Biochemist: The target is an FCD domain-containing protein from Gammaproteobacteria: GEVAFAAVRVDELLLARANMEAMLVSLAIARGGDEWEADVLAKAHLLSKLEACDASEKMLDEWDLRHQAFHTAIVAGCGSYYLLQMRERLFDLAARYRFIWLRRT

The starting nanobody, numbered sequentially along the chain, is: QVQLVESGGGSVQAGGSLRLSCAASGRTSSIAAVAWFRQAPGKERENVAVIAFDPNFRYYAESVKGRFTISRDNAKNTVYLQMNSLKPEDTAVYYCAASLDEYTLSIREEYYDYWGQGTQVTVSS

Backbone model:
Amino acid sequence: GEVAFAAVRVDELLLARANMEAMLVSLAIARGGDEWEADVLAKAHLLSKLEACDASEKMLDEWDLRHQAFHTAIVAGCGSYYLLQMRERLFDLAARYRFIWLRRT
Amino acid sequence: QVQLVESGGGSVQAGGSLRLSCAASGRTSSIAAVAWFRQAPGKERENVAVIAFDPNFRYYAESVKGRFTISRDNAKNTVYLQMNSLKPEDTAVYYCAASLDEYTLSIREEYYDYWGQGTQVTVSS
Repeated sequence: GEVAFAAVRVDELLLARANMEAMLVSLAIARGGDEWEADVLAKAHLLSKLEACDASEKMLDEWDLRHQAFHTAIVAGCGSYYLLQMRERLFDLAARYRFIWLRRT
Repeated sequence: QVQLVESGGGSVQAGGSLRLSCAASGRTSSIAAVAWFRQAPGKERENVAVIAFDPNFRYYAESVKGRFTISRDNAKNTVYLQMNSLKPEDTAVYYCAASLDEYTLSIREEYYDYWGQGTQVTVSS
């Protein structure tokens, strides 16, 4: 029914987002320079500091923020404004689907 | 898509240990996080633990901290829940659940797209 159809659409959305991310990472590796690499390493360091701690519920939000910052830093090296805009639209759409799911259940 | 099968449940006396397994099949490379939930009779289903896959990050509910350990064997596509110092209050059906969302880690069940059938854990006094 409607719930099953919506679940299939979310899977397709998340798959599309993952494929876009992989393409952007490949481009960033090909095009990124020293300043890009330094920023990626800084974000990776900040994220890694959370891996060793006993997480509280508040730390889940912090992990999400640092994890997203890390991936954003990586793809920022891709050199394409329009691809980055398309990426942001997929992230926004995924967030909207999560909001709808939370209200329905 | 993704299928999850729990195993390792059973009956044990208080103070004992059990190790639950959550074996994944299908499109396992798409899994971003796995969580364990449990539901005791007459109670709402609650989060027990979460493991994020990249990078590795672990969360535990306060009621199980220090007693339960979530871990992953990537080569076997299996997530484990090691449950030590078990109490009668841990009696429940335990479910593993998987999320394909790399960018949102949550203890809320609505964030998990795929669920196992559940395995019963019974802890007697």

Structural biologist: Every structure here, and every gain, loss or lack of change, is a computational estimate rather than a measurement.

Biochemist: The first design mutates the binder's CDR3: L to E at position 105, Y to I at 111 and D to L at 113. What do the original residues touch?

Structural biologist: L105 packs against target L60 and W63, Y111 against R98 and L102, and D113 forms a salt bridge with R98. The calculation disfavors the design and finds no reliable pose. Losing that bridge, or putting an acid near target D64, could be responsible.

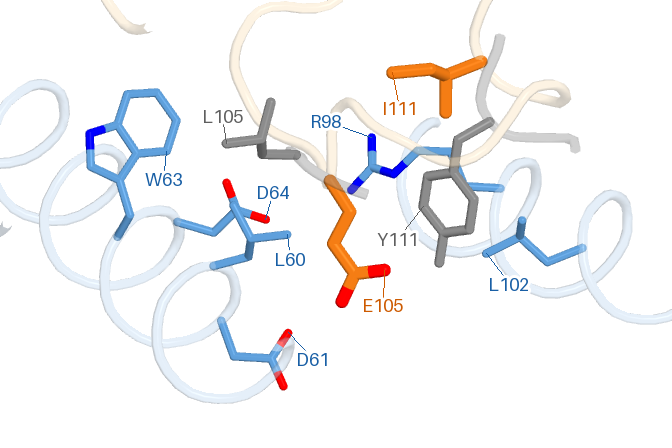
L to E at 105 and Y to I at 111 near target L60, W63, R98 and L102, with old side chains gray, new ones orange and the target blue. Throughout, dashed lines are the polar contacts of just the one model drawn; the text counts only contacts that most of the models share.

Biochemist: What about A to V at position 52, in CDR2?

Structural biologist: The alanine rests on target W63. Valine is favored and becomes the running best. It only grazes target L60, but binder R58 gains a backbone hydrogen bond to target A55, so the benefit may come from how the loop settles.

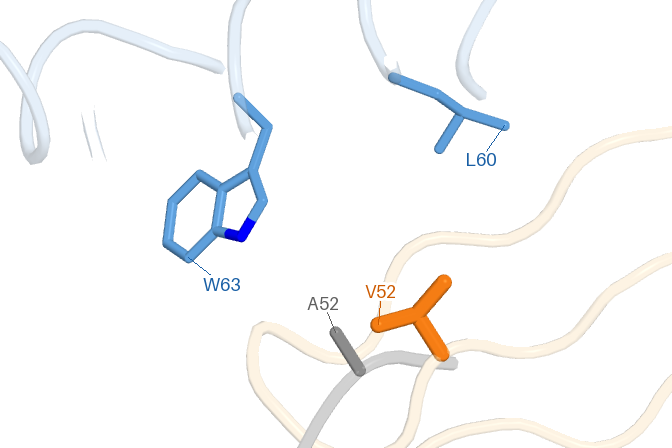
A to V at 52, with target L60 and W63.

Biochemist: Next come D to N at position 101, E to G at 102 and I to R at 107.

Structural biologist: D101 pairs with target R17 and R98, E102 brushes R17 and H67, and I107 lies against E57. The calculation favors the trio, making it the running best. The pose shifts: N101 hydrogen-bonds to target H67, G102 makes only light contacts, and R107 forms salt bridges with E57 and D61. Arginine plausibly suits that acidic patch, though the three mutations share the credit.

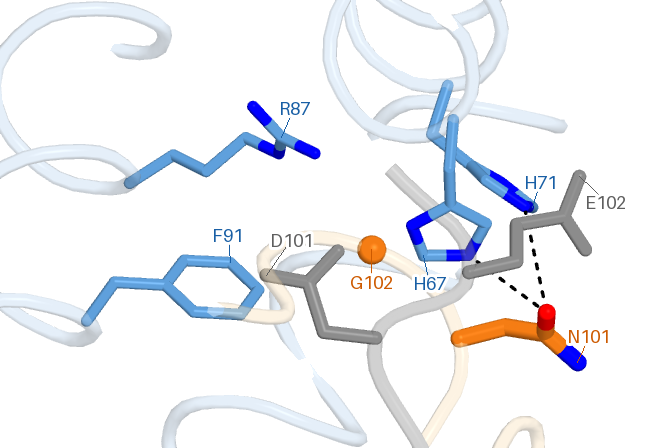
D to N at 101 and E to G at 102 near target H67, H71, R87 and F91, with the old binder laid onto the new pose.

Biochemist: And V to I at position 50 with F to D at 57?

Structural biologist: V50 touches target L60, while F57 nestles among L50, A55, M59, L60 and W63. The pair is strongly disfavored, with no dependable pose. A charged aspartate probably fits that largely hydrophobic site poorly.

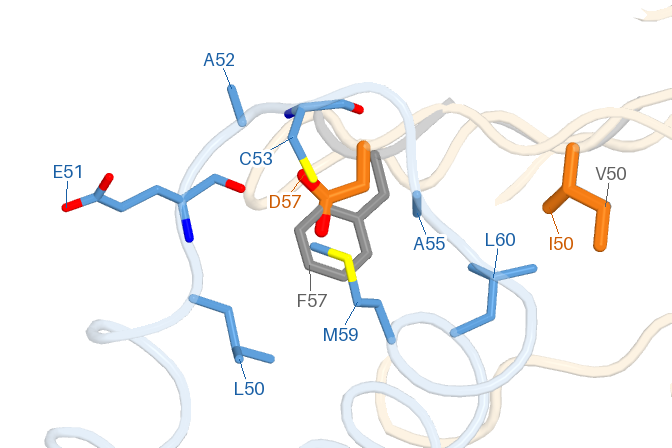
F to D at 57 and V to I at 50, laid onto the earlier pose near target L50, A55, M59 and L60.

Biochemist: How about R to S at position 58, L to T at 100 and Y to L at 111?

Structural biologist: R58 bonds backbone to backbone with target C53 and A55 and pairs with the target's D54. L100 skims R17 and H67, and Y111 now sits on A95. The calculation strongly disfavors this design and cannot place it confidently. The missing arginine charge is one possible cause.

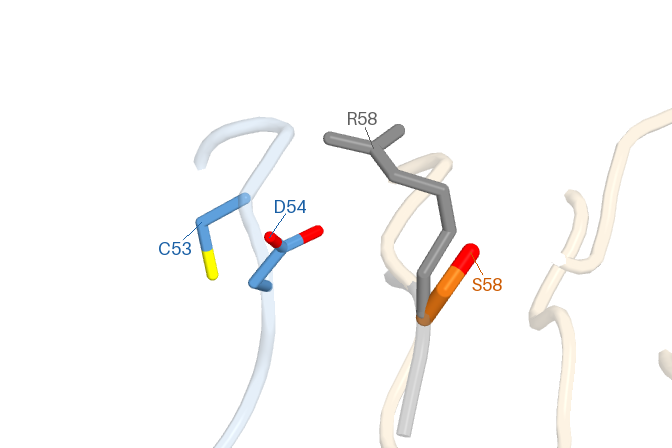
R to S at 58, laid onto the earlier pose beside target C53 and D54.

Biochemist: Suppose we restore V to A at position 52, N to D at 101 and R to I at 107?

Structural biologist: In the running best, V52 packs on target W63, N101 on H71, and R107 pairs with E57 and D61. The reversal is strongly disfavored. The pose moves and D101 regains target R17, but I107 cannot keep the salt bridges. Glycine 102 remains, so it apparently cannot sustain the earlier gains alone.

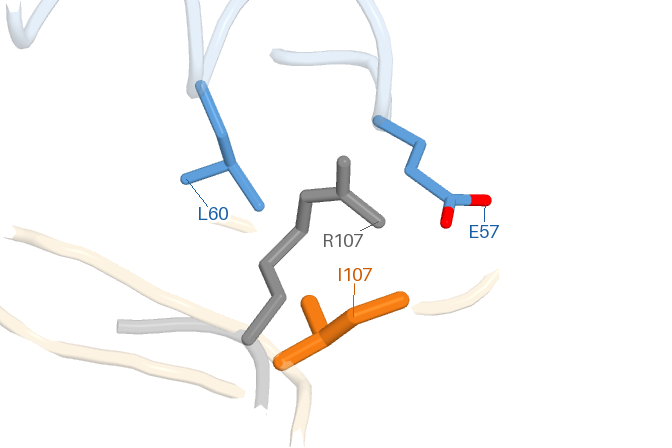
R to I at 107 near target E57 and L60, with the old binder laid onto the new pose.

Biochemist: What of R to H at position 58 with D to G at 113?

Structural biologist: R58 pairs with target D54, while D113 now pairs with R17, touches L14 and bonds through its backbone to R98. The calculation comes out heavily against the design, leaving no trustworthy pose. Removing charge pairs at separate sites may explain it.

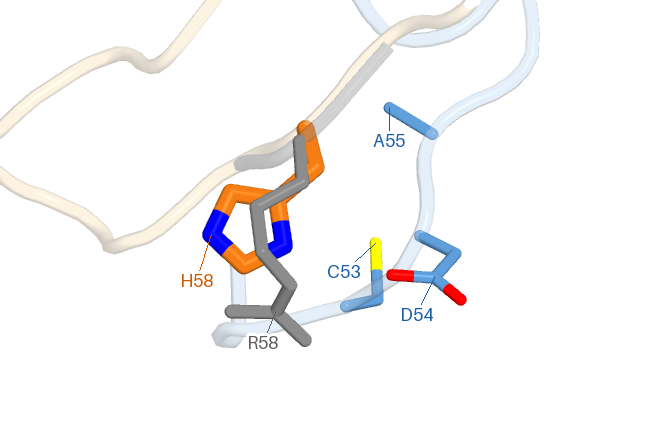
R to H at 58, laid onto the earlier pose beside target C53, D54 and A55.

Biochemist: Then Y to I at position 59 and Y to A at 111?

Structural biologist: Y59 hydrogen-bonds to target E57 and packs on L60, and Y111 covers A95. This is strongly disfavored, and the pose is uncertain. Isoleucine lacks the hydroxyl and alanine offers little packing surface, so either could matter.

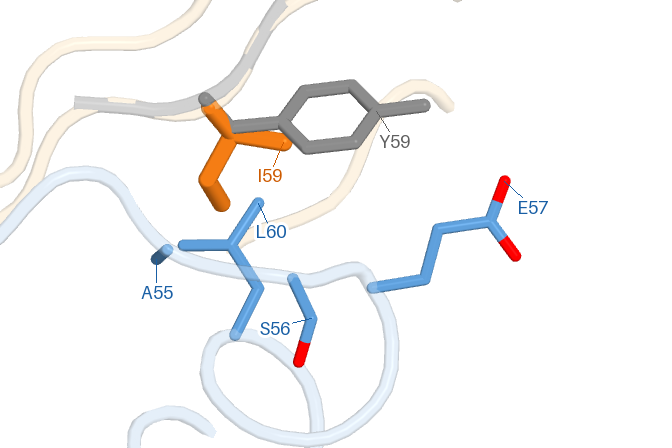
Y to I at 59, laid onto the earlier pose near target A55, S56, E57 and L60.

Biochemist: What does T to L at position 104 do?

Structural biologist: The threonine touches target W63, and its backbone bonds to Q68. Leucine is disfavored by the calculation. It keeps the W63 contact, but the Q68 bond disappears, as do those from binder Y59 and N101. The extra bulk seems to unsettle the surrounding fit.

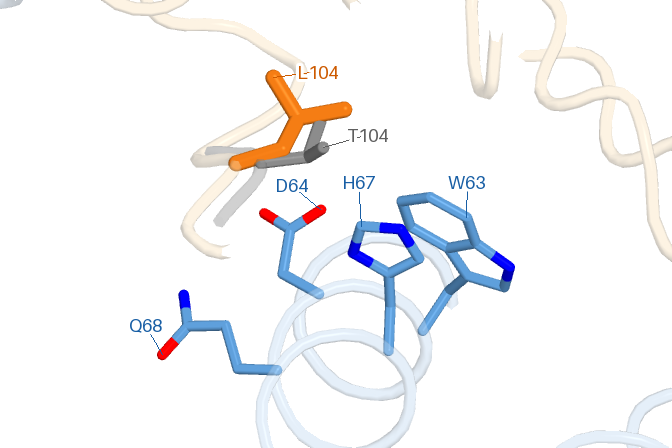
T to L at 104, with target W63, D64, H67 and Q68.

Biochemist: And L to I at position 100 with S to G at 106?

Structural biologist: L100 is barely in contact, whereas S106 hydrogen-bonds to target D64 through both backbone and side chain. The calculation strongly disfavors them, giving no convincing pose. Glycine removes the hydroxyl and may loosen the loop, although isoleucine could contribute.

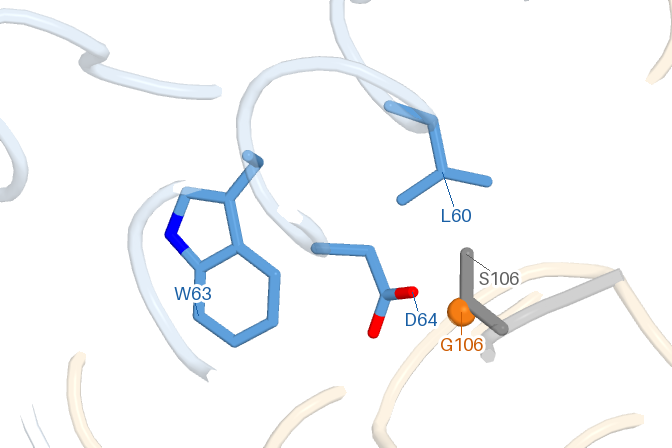
S to G at 106, with target L60, W63 and D64.

Biochemist: Next is R to E at position 58 with R to K at 107.

Structural biologist: Both arginines pair with target acids, R58 with D54 and R107 with E57 and D61. The design is heavily disfavored and has no credible placement. Glutamate would likely repel target D54, so we cannot tell whether lysine alone would serve at 107.

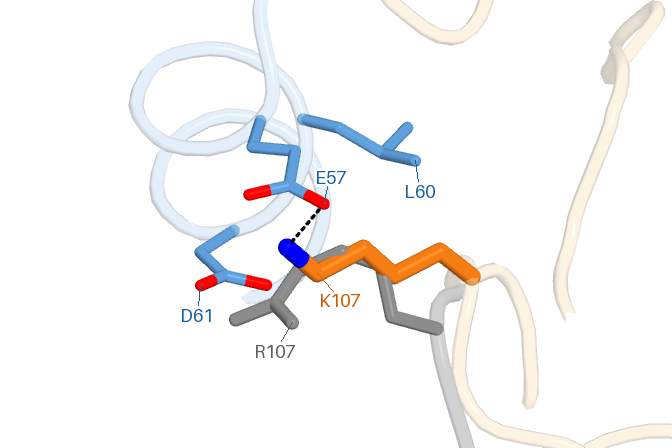
R to K at 107, with target E57, L60 and D61.

Biochemist: What about A to V at position 32, in CDR1?

Structural biologist: A32 lies against target W63. The calculation disfavors valine. It merely brushes W63 and H67, and binder Y59 and N101 lose their hydrogen bonds, suggesting little room for a branched side chain.

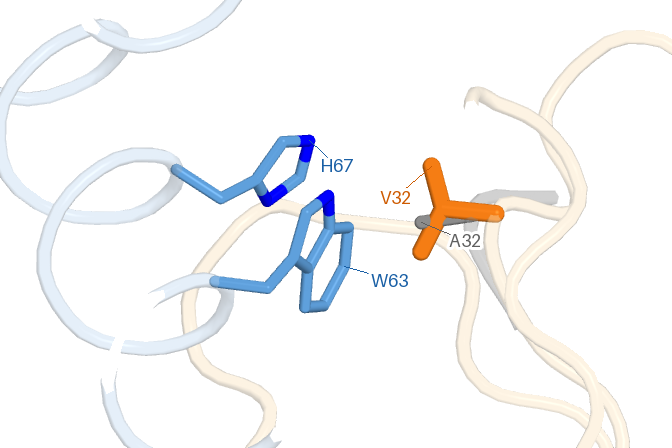
A to V at 32, with target W63 and H67.

Biochemist: And R to G at position 58 with D to N at 113?

Structural biologist: These residues form the salt bridges to target D54 and R17, respectively. The combination is strongly disfavored, without a reliable pose. Asparagine keeps roughly the aspartate's shape, which hints that charge matters, but glycine at 58 could account for the result itself.

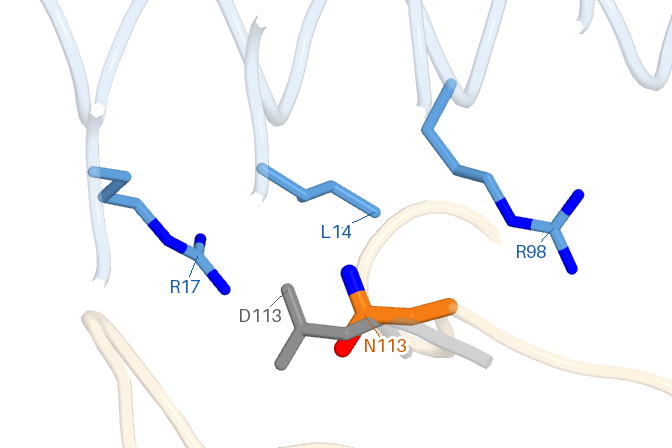
D to N at 113, with target L14, R17 and R98.

Biochemist: How do S to F at position 106 and Y to F at 111 fare?

Structural biologist: S106 bonds to target D64, and Y111 contacts A95. The calculation strongly disfavors the pair, and the placement is unresolved. Like glycine, phenylalanine at 106 has no hydroxyl to offer D64, and its ring may also crowd the site.

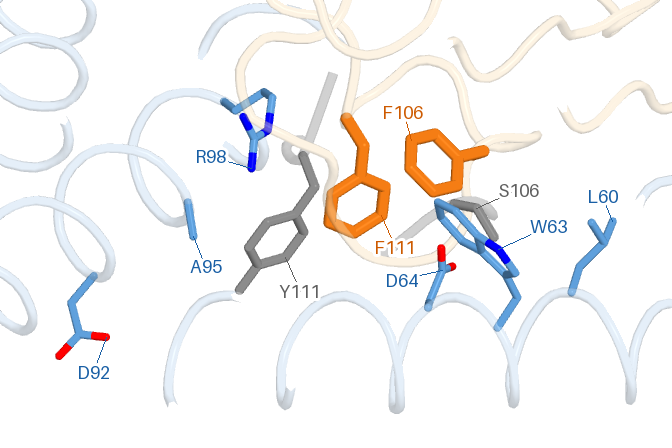
S to F at 106 and Y to F at 111, with target W63, D64, A95 and R98.

Biochemist: What about L to F at position 105 with D to S at 113?

Structural biologist: L105 packs against target D64, and D113 engages L14, R17 and R98. This design is strongly disfavored. Both replacements make only faint contact and the R17 salt bridge is gone, again suggesting a role for the acid at 113, though the added ring may share the blame.

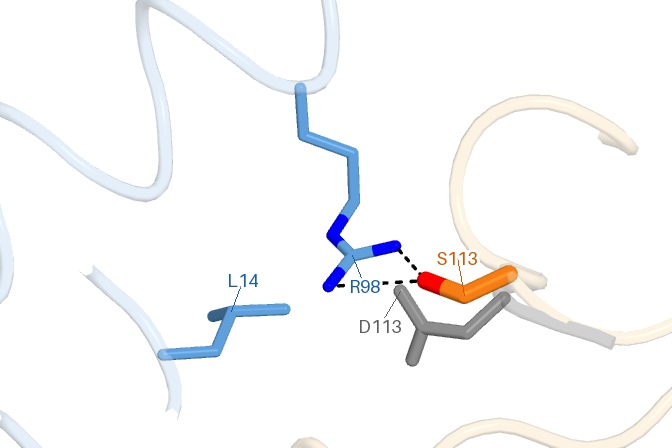
D to S at 113 near target L14 and R98, with the old binder laid onto the new pose.

Biochemist: And Y to F at position 103 with L to K at 105?

Structural biologist: Y103 packs on target Q68 and F91, and L105 on D64. The calculation favors this pair, which becomes the running best. F103 keeps the same partners, K105 just grazes D64, and binder T104 gains a hydrogen bond to D64. The tyrosine hydroxyl looks dispensable and lysine may suit the acidic surroundings, but neither effect is isolated.

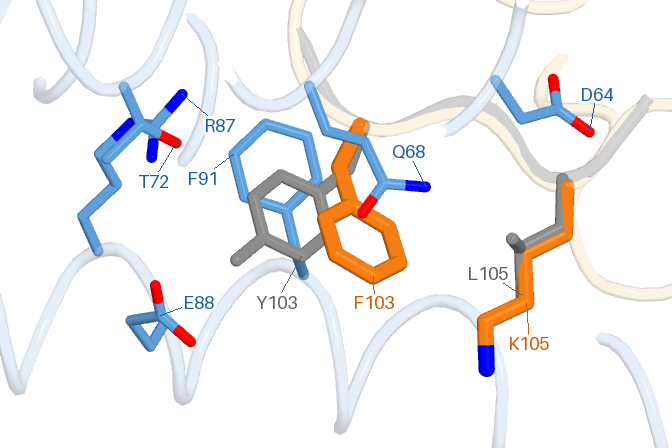
Y to F at 103 and L to K at 105, with target D64, Q68 and F91.

Biochemist: Then F to Y at position 103 with Y to N at 111?

Structural biologist: F103 sits against target Q68 and F91, and Y111 against A95. These mutations are disfavored. Y103 only skims target H67, and N111 hardly reaches A95. Reduced packing at both sites probably outweighs a new salt bridge from binder E109 to target R103.

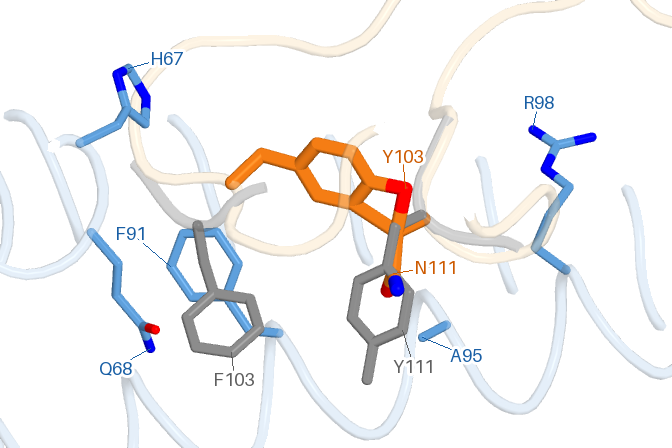
F to Y at 103 and Y to N at 111, with target H67, Q68, F91 and A95.

Biochemist: Which design is best overall?

Structural biologist: The one carrying V52, N101, G102, F103, K105 and R107. The calculation strongly favors it over the start and models its interface confidently. Its sequence is: QVQLVESGGGSVQAGGSLRLSCAASGRTSSIAAVAWFRQAPGKERENVAVIVFDPNFRYYAESVKGRFTISRDNAKNTVYLQMNSLKPEDTAVYYCAASLNGFTKSRREEYYDYWGQGTQVTVSS

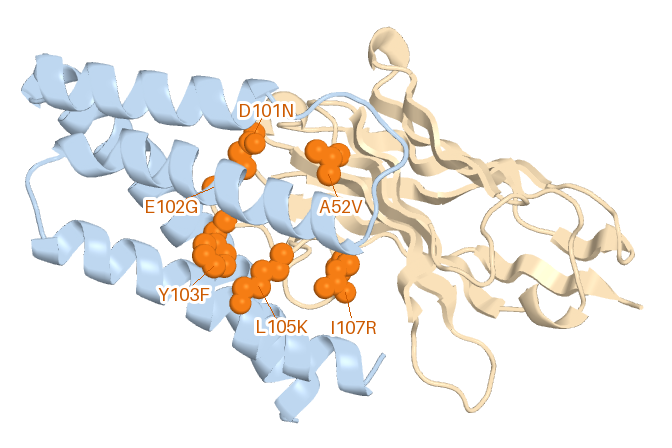
The final complex, with the target pale blue, the binder pale orange and side chains that differ from the start as orange spheres.

Biochemist: So what does this target want from a binder?

Structural biologist: The predictions favor hydrophobic packing around target L60 and W63, supplied by binder V50, V52, F57 and Y59, with a small alanine at 32 and threonine at 104. They favor complementary polar groups nearby: arginine at 58 for target D54, arginine at 107 for E57 and D61, serine at 106 for D64, and aspartate at 113 for R17. Phenylalanine at 103 covers target Q68 and F91, and tyrosine at 111 covers A95.

They argue against extra bulk at 32 or 104, acids at 57, 58 or 105, and giving up the salt bridges at 58, 107 and 113 or the hydroxyl at 106. The warnings about 32 and 104 rest on single mutations, while the others are inferred from combinations.